# Sequence variants of a minibinder against a Bacillus cereus phosphatase

The target is the nucleoside triphosphate/diphosphate phosphatase of Bacillus cereus.

Target sequence: MGFPKEGEKVQIHSYKHNGSIHRMWEETTILKGTQSLVIGANDRTVVTESDGRTWITREPAICYFHANYWFNVIGMLREEGVYYYCNLSSPFAYDSEALKYIDYDLDIKVYPDMTYTLLDEDEYEKHSQIMQYPPVIDTILKRNVAQLTQWIHQRKGPFAPDFVDMWYERYLMYRN

Starting binder sequence: SKREIRNELENFMILLINLLKKADPDQSFAREGEKIKNEFLRLADAGEYEKAGKAFQEFMRKFFYALDAIYKKKNQ

Backbone model:
Amino acid sequence: MGFPKEGEKVQIHSYKHNGSIHRMWEETTILKGTQSLVIGANDRTVVTESDGRTWITREPAICYFHANYWFNVIGMLREEGVYYYCNLSSPFAYDSEALKYIDYDLDIKVYPDMTYTLLDEDEYEKHSQIMQYPPVIDTILKRNVAQLTQWIHQRKGPFAPDFVDMWYERYLMYRN
Amino acid sequence: SKREIRNELENFMILLINLLKKADPDQSFAREGEKIKNEFLRLADAGEYEKAGKAFQEFMRKFFYALDAIYKKKNQ
């Protein structure tokens, strides 16, 4: 089992710490795949929530996964510009069906002007107690929040000014 | 540092192995997870960080495979 190849269509599976399914995205097109870095795109894909409800995404999204970081980044193309949703998570894994990760509740929302907000601290605290996250999880996540905010300030990686637009243009080659 | 990351990943893998021991009555993944964890540690301690990263990715892949198998059984 290698890493995902360009043009391949995969699912994304998000899990809770206790092993139950948190959320699934039905179809994402791989734009770049290496051992450590995966860039994918989706548009109008079906999302299934933990309670079985489904909905369809409304804007194109560029997804960024890196094996060494405890977050993944979703850049969404909207009228106002690019928004980012950054999920604090385990590092991803890949099988031939899906990119998979454990969701750790915390999110950072980044606006087109690069201001950002840390979200779901209350949910993180609640789930940490219910699922008994050990201290090592909190330590790792706090360091990765700091790393992620540093990337945002530096316009690094997925936050580079042209990153989302450039990969979206590549994605258009597959959407026809 | 690389030593800090290595120690954190070891602790995380131990955590996940223990979670699967509670959920998996035959303990087969826990035994497989221990083998992969030990290979990760050997590689990281030898300075083979790219290969250690690949071992950690394999650990996570096997962990999710075990979760899927366990939850498929419960949903049958």
């Amino acid at each position: 089992m290698g890493f995902p190849k360009e043009g391949e269509k995969v699912q994304i599976h998000s899990y809770k710490h206790n092993g139950s399914i948190h959320r699934m995205w039905e179809e994402t097109t791989i734009l770049k795949g290496t051992q450590s870095l995966v860039i994918g795109a989706n548009d109008r894909t079906v999302v299934t929530e933990s309670d079985g409800r489904t909905w369809i995404t409304r804007e194109p999204a560029i997804c960024y996964f890196h094996a060494n970081y405890w977050f993944n980044v979703i850049g969404m193309l909207r009228e106002e510009g690019v928004y980012y949703y950054c999920n604090l998570s385990s590092p991803f894994a890949y099988d031939s069906e899906a990119l998979k990760y454990i969701d750790y509740d915390l999110d950072i929302k980044v606006y087109p002007d690069m201001t950002y907000t840390l979200l779901d601290e209350d949910e993180y605290e609640k789930h940490s107690q219910i699922m008994q996250y050990p201290p090592v999880i909190d330590t790792i996540l706090k360091r990765n929040v700091a790393q992620l905010t540093q990337w945002i300030h530096q316009r690094k990686g997925p936050f580079a000014p042209d990153f989302v637009d450039m990969w979206y243009e590549r994605y258009l080659m597959y959407r026809n | 540092s690389k030593r800090e990351i290595r120690n954190e990943l070891e602790n995380f893998m131990i955590l996940l192995i223990n979670l699967l021991k509670k959920a998996d009555p035959d303990q087969s993944f826990a035994r497989e997870g221990e083998k992969i964890k030990n290979e990760f540690l050997r590689l990281a301690d030898a300075g083979e960080y790219e290969k250690a990263g690949k071992a950690f990715q394999e650990f996570m892949r096997k962990f999710f495979y075990a979760l899927d198998a366990i939850y498929k059984k419960k949903n049958q």

All structures and binding outcomes described here are predicted rather than measured.

1. The first step changes binder Lys54, which rests against target Gln35, to Glu. Once this edit is made, the predicted interaction is preserved at about its starting level. Glu54 also meets target Gln35, suggesting that this neutral partner accepts either charge. The starting design remains the parent sequence, the best design so far, on which each step builds.

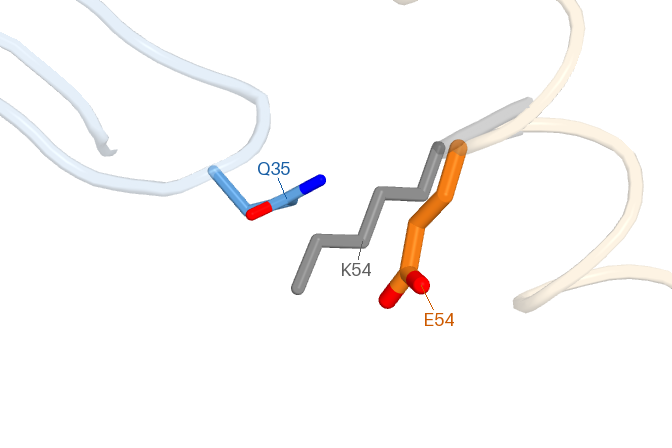
Lys54 to Glu beside target Gln35, with the old side chain gray, the new one orange and target residues blue. Here and below, any dashes link polar atoms that lie close in one sampled model; some don't hold up in repeat predictions, and the text doesn't count them.

2. The edits are Glu8 to Leu, Gln57 to His and Tyr71 to Arg. Glu8 touches target Val136 and Ile140 and forms a salt bridge with Arg143; Gln57 hydrogen-bonds to target Gln35; Tyr71 has no lasting partner. Set against the parent sequence, this variant is a roughly equivalent binder in prediction and is not kept. Leu8 lies across target Val136, Thr139, Ile140 and Arg143, and His57 hydrogen-bonds to target Asn68 and the Ala67 backbone, perhaps offsetting the lost polar bonds.

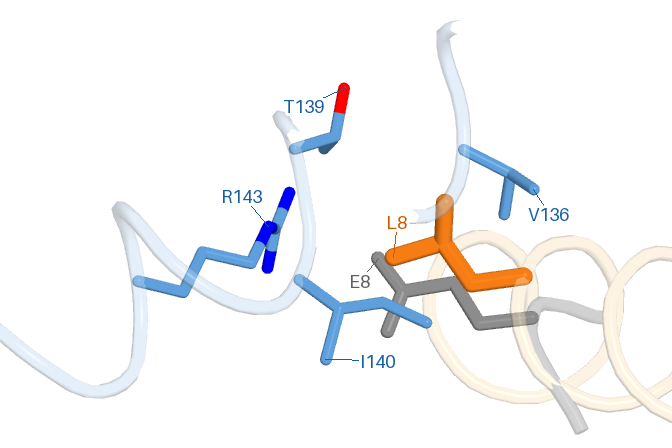
Glu8 to Leu, with target Val136, Thr139, Ile140 and Arg143.

3. Glu8 to Leu is combined with Gly53 to Arg and Tyr71 to Phe. Of the old residues, only Glu8 engages the target steadily. The bottom line is that predicted binding is essentially unaffected, and the parent sequence stays. Arg53 and Phe71 only graze the target. Binder Glu4 takes up a salt bridge with target Arg143, which may make Glu8 dispensable.

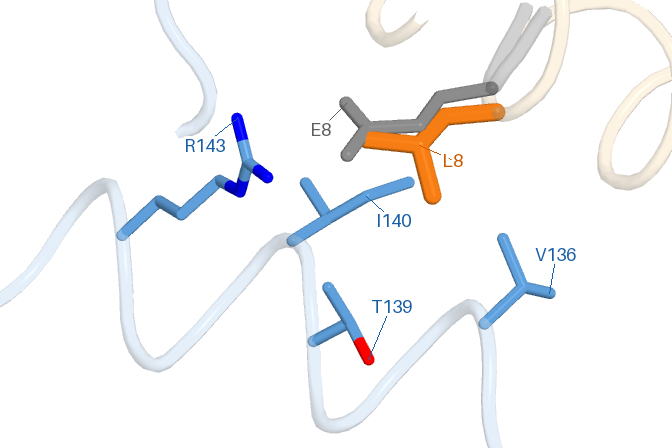
Glu8 to Leu, facing target Val136, Thr139, Ile140 and Arg143.

4. This step makes Glu8 to Gln, Lys54 to Glu and Tyr71 to Lys, the first two replacing partners of target Arg143 and Gln35. Once they are made, the modelled interaction is undermined, and the edits are dropped. Gln8 and Glu54 hydrogen-bond to those same partners, but binder Gln57 loses a bond to target Gln35, and binder Asp68 nears the like charge of target Glu97. Either change could contribute, and no edit can be singled out.

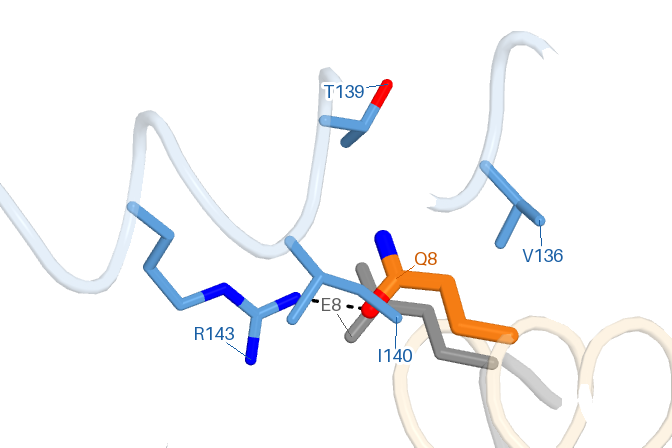
Glu8 to Gln, with target Val136, Thr139, Ile140 and Arg143.

5. Binder Tyr71, on helix 3 and without a consistent target contact, is changed to Lys alone. Set against the parent sequence, the variant is predicted to be a stronger binder, and it becomes the new parent. Lys71 merely brushes target Ile21, so the contacts do not explain the gain.

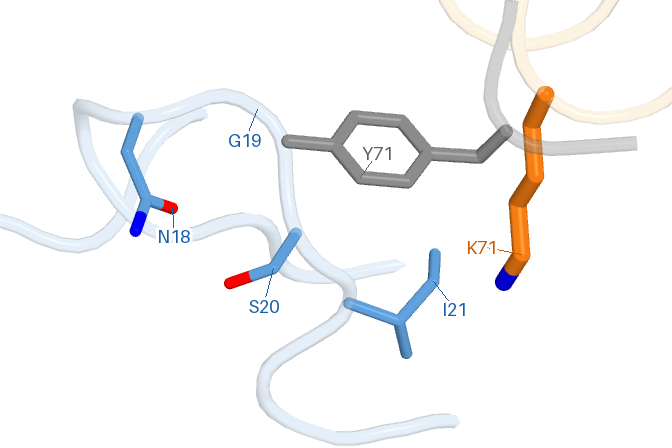
Tyr71 to Lys, near target Asn18, Gly19, Ser20 and Ile21.

6. The edits are Glu8 to Leu, Leu16 to Phe and Lys71 to Phe. The old residues respectively pair with target Arg143, touch Ile102 and skim Ile21. The net result is much poorer predicted binding, and none is retained. Leu8 does not reach target Arg143, Phe16 still meets target Ile102, Phe71 meets target Gly19, and binder Phe56 leaves target Pro91. Added bulk at position 16 or the loss of Lys71 may be responsible.

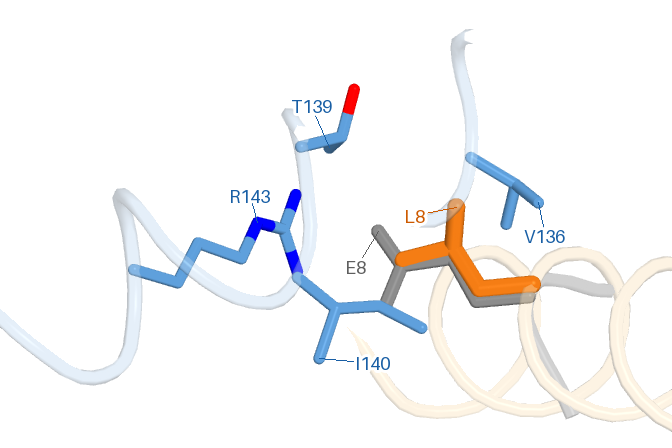
Glu8 to Leu, beside target Val136, Thr139, Ile140 and Arg143.

7. Glu8 to Trp alone replaces the side chain spanning target Val136, Ile140 and Arg143. Once it is made, the computed interaction is weakened, so Glu8 stays. Trp8 touches target Ile140 and Arg143 but gives up both Val136 and the salt bridge. The large, rigid indole probably fits this helical surface poorly.

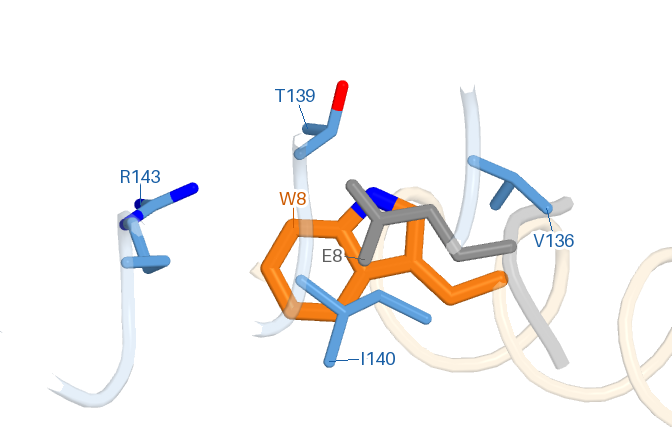
Glu8 to Trp, with target Val136, Thr139, Ile140 and Arg143.

8. This step makes Asn11 to Ile, Leu67 to Pro and Asp68 to Trp. Asn11 touches target Val136, Leu67 touches target Tyr15 and Gly19, and Asp68 bonds to target Tyr15 and Lys100. The variant is a weaker predicted binder than the parent sequence and is discarded. The binder shifts: Ile11 adds target Ile140, Pro67 disengages, and Trp68 lies against target Asn18 and Gly19. Proline may distort helix 3, and tryptophan cannot replace the aspartate's salt bridge.

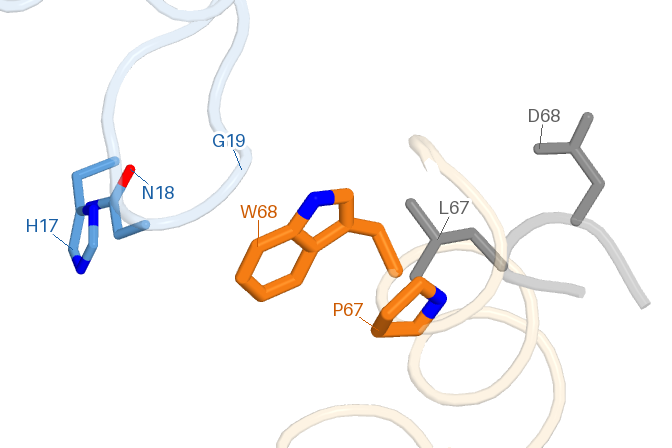
Asp68 to Trp and Leu67 to Pro near target His17, Asn18 and Gly19, with the old binder laid onto the new pose.

9. The edits are Leu15 to Ile, Gln57 to Asn and Met60 to Val. Leu15 contacts target His17, Pro134 and Ile137, Gln57 bonds to target Gln35, and Met60 grazes target Ser90, Pro91 and Ala93. Overall, predicted binding is far poorer, and the parent sequence stands. The binder cannot be placed reliably, leaving no contacts to interpret. One possibility is that the beta-branched Ile and Val destabilize their helices.

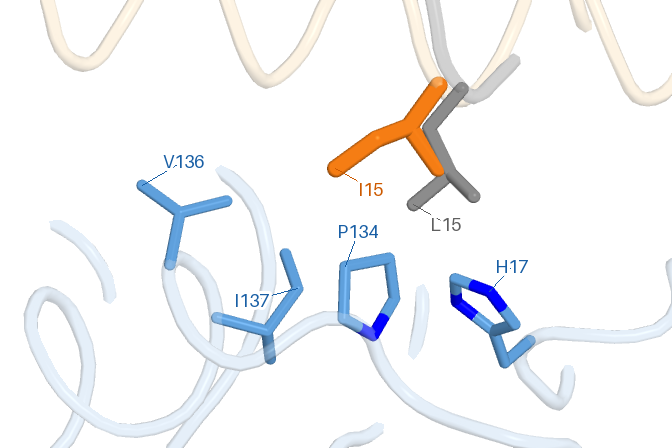
Leu15 to Ile, with target His17, Pro134, Val136 and Ile137.

10. Glu8 to Leu accompanies Leu15 to Asp and Lys21 to Arg. Glu8 pairs with target Arg143, Leu15 sits among target His17, Pro134 and Ile137, and Lys21 has no regular partner. Once these edits are made, the predicted interaction is strengthened, and all three are carried forward. Leu8 covers target Val136, Thr139 and Ile140, Asp15 hydrogen-bonds to target His17, and binder Leu9 reaches target Trp70. The nonpolar contacts and the new bond may both help, although their effects are not separated.

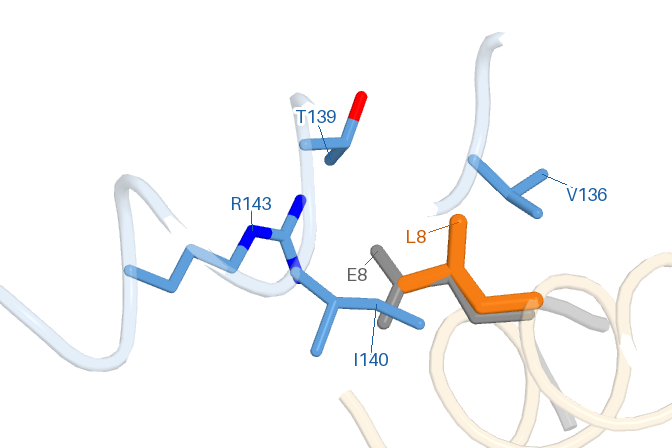
Glu8 to Leu, alongside target Val136, Thr139, Ile140 and Arg143.

11. This step makes Asn11 to Glu, Lys54 to Glu and Phe63 to Tyr, at residues touching target Val136, Gln35 and, faintly, Ile102. Set against the parent sequence, the variant is a slightly stronger binder in the model and replaces it. The same partners persist, with Tyr63 also skimming target His17. These contacts offer no clear reason for the small gain.

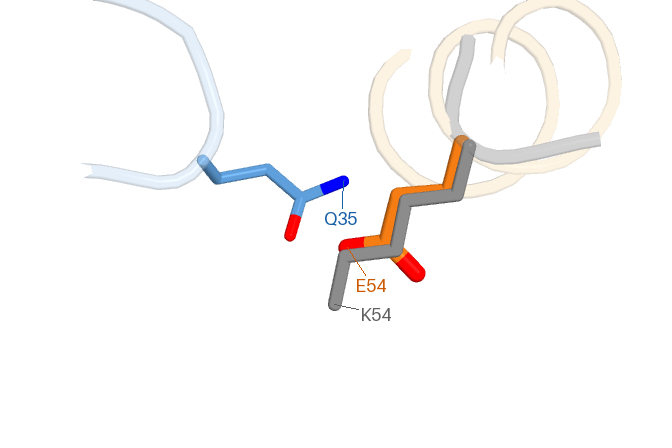
Lys54 to Glu, next to target Gln35.

12. The edits are Arg21 to Lys, Gln27 to Glu and Gln57 to Asn. Only Gln57 has steady partners, target Gln35 and Ala67. On balance, predicted binding is about the same, and the parent sequence is retained. The shorter Asn57 loses the hydrogen bonds and scarcely reaches target Ala67, which suggests that those bonds contribute little.

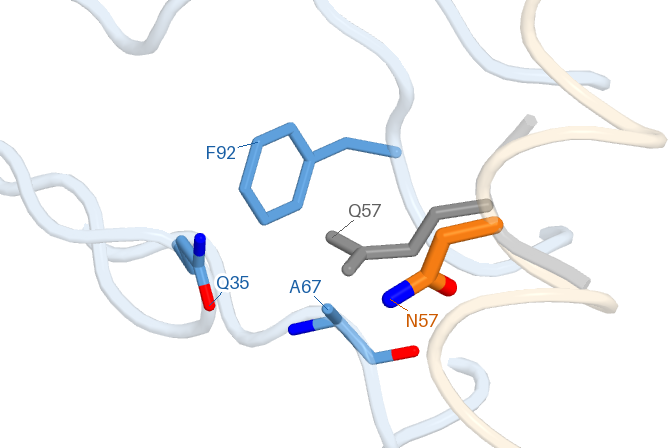
Gln57 to Asn, with target Gln35, Ala67 and Phe92.

13. Gln57 to Asn now comes with Asp15 to Ala and Leu41 to Met. Gln57 and Asp15 hydrogen-bond to target Gln35 and His17, while Leu41 lies outside the interface. Once the edits are made, the computed interaction is largely preserved, and the parent sequence stays. Ala15 keeps target Pro134 but not His17, while binder Lys71 bonds to the backbone of target Gly19. The His17 bond thus appears dispensable or replaceable.

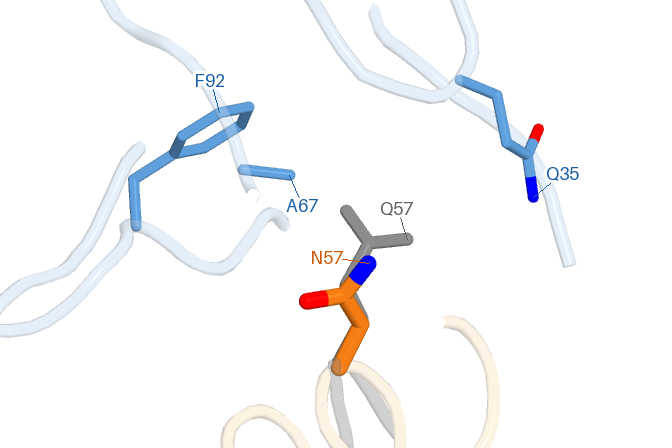
Gln57 to Asn, near target Gln35, Ala67 and Phe92.

14. This step makes Gln57 to His, Tyr65 to Met and Ala69 to Val. Gln57 bonds to target Gln35, and the other two lack stable contacts. The variant is predicted to bind about as well as the parent sequence and is not adopted. His57 turns to target Phe92 and Ala93, bonding to the Phe92 backbone, and Met65 grazes target Asp95. One polar attachment seems to substitute for another.

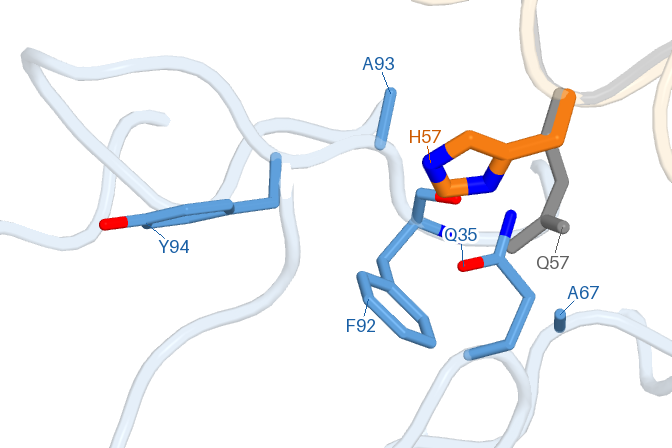
Gln57 to His, with target Gln35, Ala67, Phe92, Ala93 and Tyr94.

15. The edits are Gln57 to Ile, Tyr63 to Met and Leu67 to Ile. Gln57 engages target Gln35 and Ala67, Tyr63 skims target His17 and Ile102, and Leu67 touches target Tyr15 and Gly19. The net prediction is poorer binding, and the edits are dropped. Ile57 keeps only target Ala67, Met63 disengages, and Ile67 retains both partners. Since the Gln35 bonds were lost harmlessly before, likelier causes are the missing aromatic ring or beta-branching in helix 3.

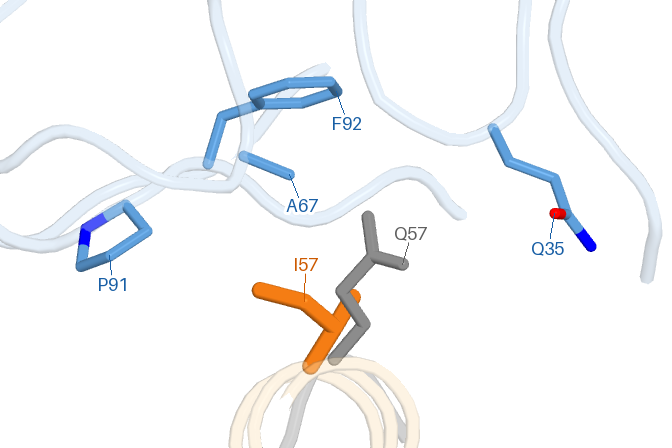
Gln57 to Ile, with target Gln35, Ala67, Pro91 and Phe92.

16. Leu8 to Gln alone alters the residue covering target Val136, Thr139 and Ile140. Once it is made, the modelled interaction stays close to that of the parent sequence, which is kept. Gln8 still touches target Val136 and Ile140 and hydrogen-bonds to Arg143, which loses its salt bridge with binder Glu4. The gains and losses plausibly cancel.

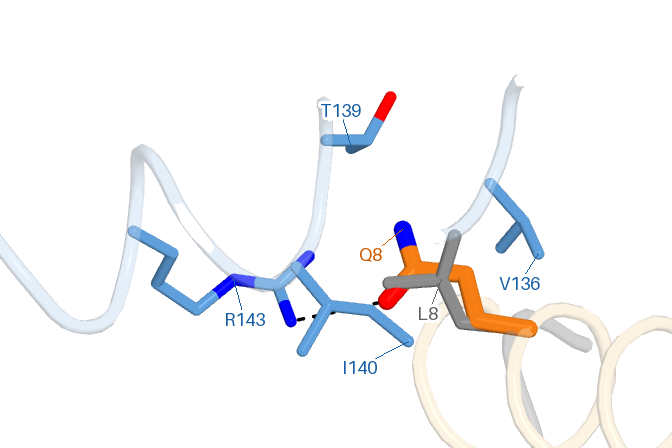
Leu8 to Gln, with target Val136, Thr139, Ile140 and Arg143.

17. Phe12 to Trp enlarges a ring that contacts target Trp70 and Ile137. Set against the parent sequence, the variant is expected to be a comparable binder, and Phe12 stays. Trp12 keeps both partners, adds target Ser90 and hydrogen-bonds to target Tyr104. The site apparently has room, but contacts lost by binder Glu54 and Gln57 may offset the additions.

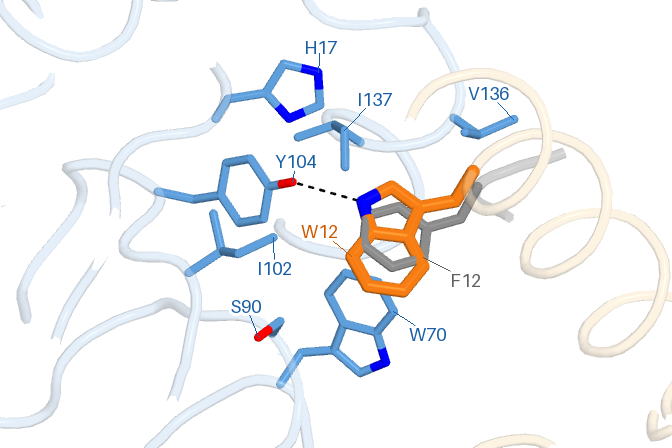
Phe12 to Trp, among target residues including Trp70, Ser90, Tyr104 and Ile137.

18. This step makes Leu8 to Glu, Phe56 to Ile and Phe64 to Tyr. Leu8 lies on target Val136, Thr139 and Ile140, Phe56 on target Pro91, and Phe64 among target Tyr15, Ala93, Lys100, Tyr101 and Ile102. In sum, predicted binding is little affected, and the parent sequence stands. Glu8 regains its salt bridge with target Arg143, Ile56 disengages, and Tyr64 trades target Ala93 for a hydrogen bond to the Ile102 backbone. The polar gains may balance the lost packing.

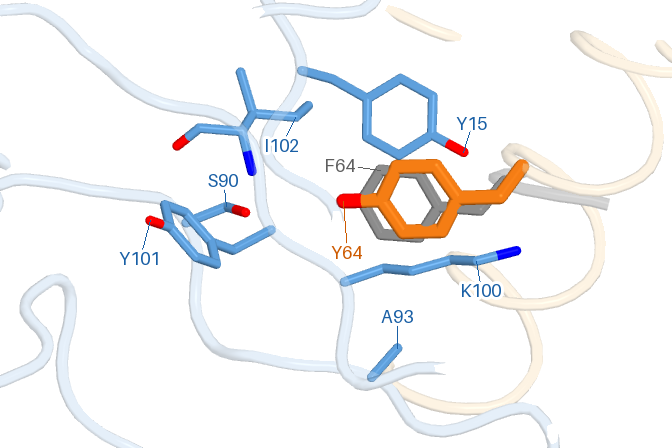
Phe64 to Tyr, with target Tyr15, Ser90, Ala93, Lys100, Tyr101 and Ile102.

19. Phe12 to Met removes the ring beside target Trp70 and Ile137. Once this edit is made, the predicted interaction is roughly preserved, and the parent sequence is unchanged. Met12 contacts target Trp70 and Pro134, suggesting that a sizeable nonpolar side chain suffices here without being aromatic.

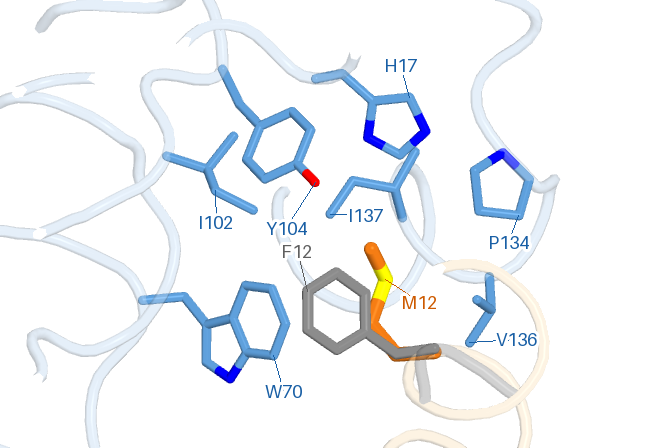
Phe12 to Met, among target residues including Trp70, Pro134 and Ile137.

The best design overall is the variant from step 11, which is predicted to bind far better than the start. It carries Glu8 to Leu, Asn11 to Glu, Leu15 to Asp, Lys21 to Arg, Lys54 to Glu, Phe63 to Tyr and Tyr71 to Lys.

Final binder sequence: SKREIRNLLEEFMIDLINLLRKADPDQSFAREGEKIKNEFLRLADAGEYEKAGEAFQEFMRKYFYALDAIKKKKNQ

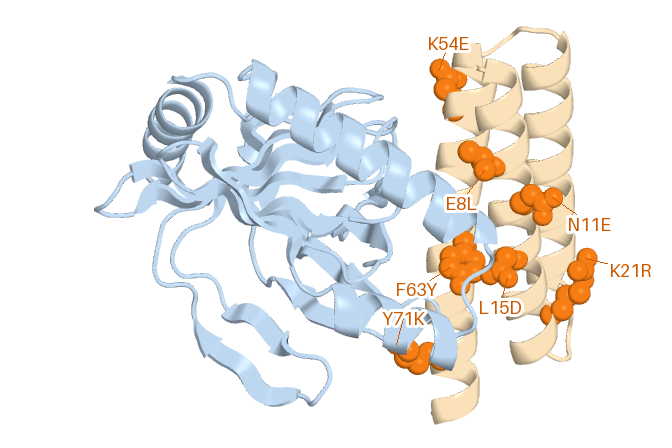
The final complex, with the target pale blue, the binder pale orange and side chains that differ from the start as orange spheres.

The predictions favor an interface carried by binder helices 1 and 3. On helix 1, position 8 suits a medium-sized side chain (Leu, Gln or Glu) against target Val136 and Ile140, with position 4 or 8 supplying a polar partner for target Arg143. Position 12 suits a large nonpolar residue (Phe, Trp or Met) against target Trp70. Position 15 accepts the small Asp or Ala beside target Pro134, and leucines at 9, 16 and 19 meet target Trp70, Ile102 and His17.

On helix 3, the favored designs place Phe or Tyr at 64 among target Tyr15, Lys100, Tyr101 and Ile102, Leu at 67 against target Tyr15 and Gly19, and Asp at 68 bonded to target Tyr15 and Lys100. Lys is preferred to Tyr at 71 despite its slight contact. Position 54 accepts either charge, and position 57 accepts the polar Gln, Asn or His.

The predictions disfavor Trp at position 8. With less certainty, because these edits come only in combinations, they also argue against Phe at 16, Pro at 67 with Trp at 68, and beta-branched residues at 15, 57, 60 and 67.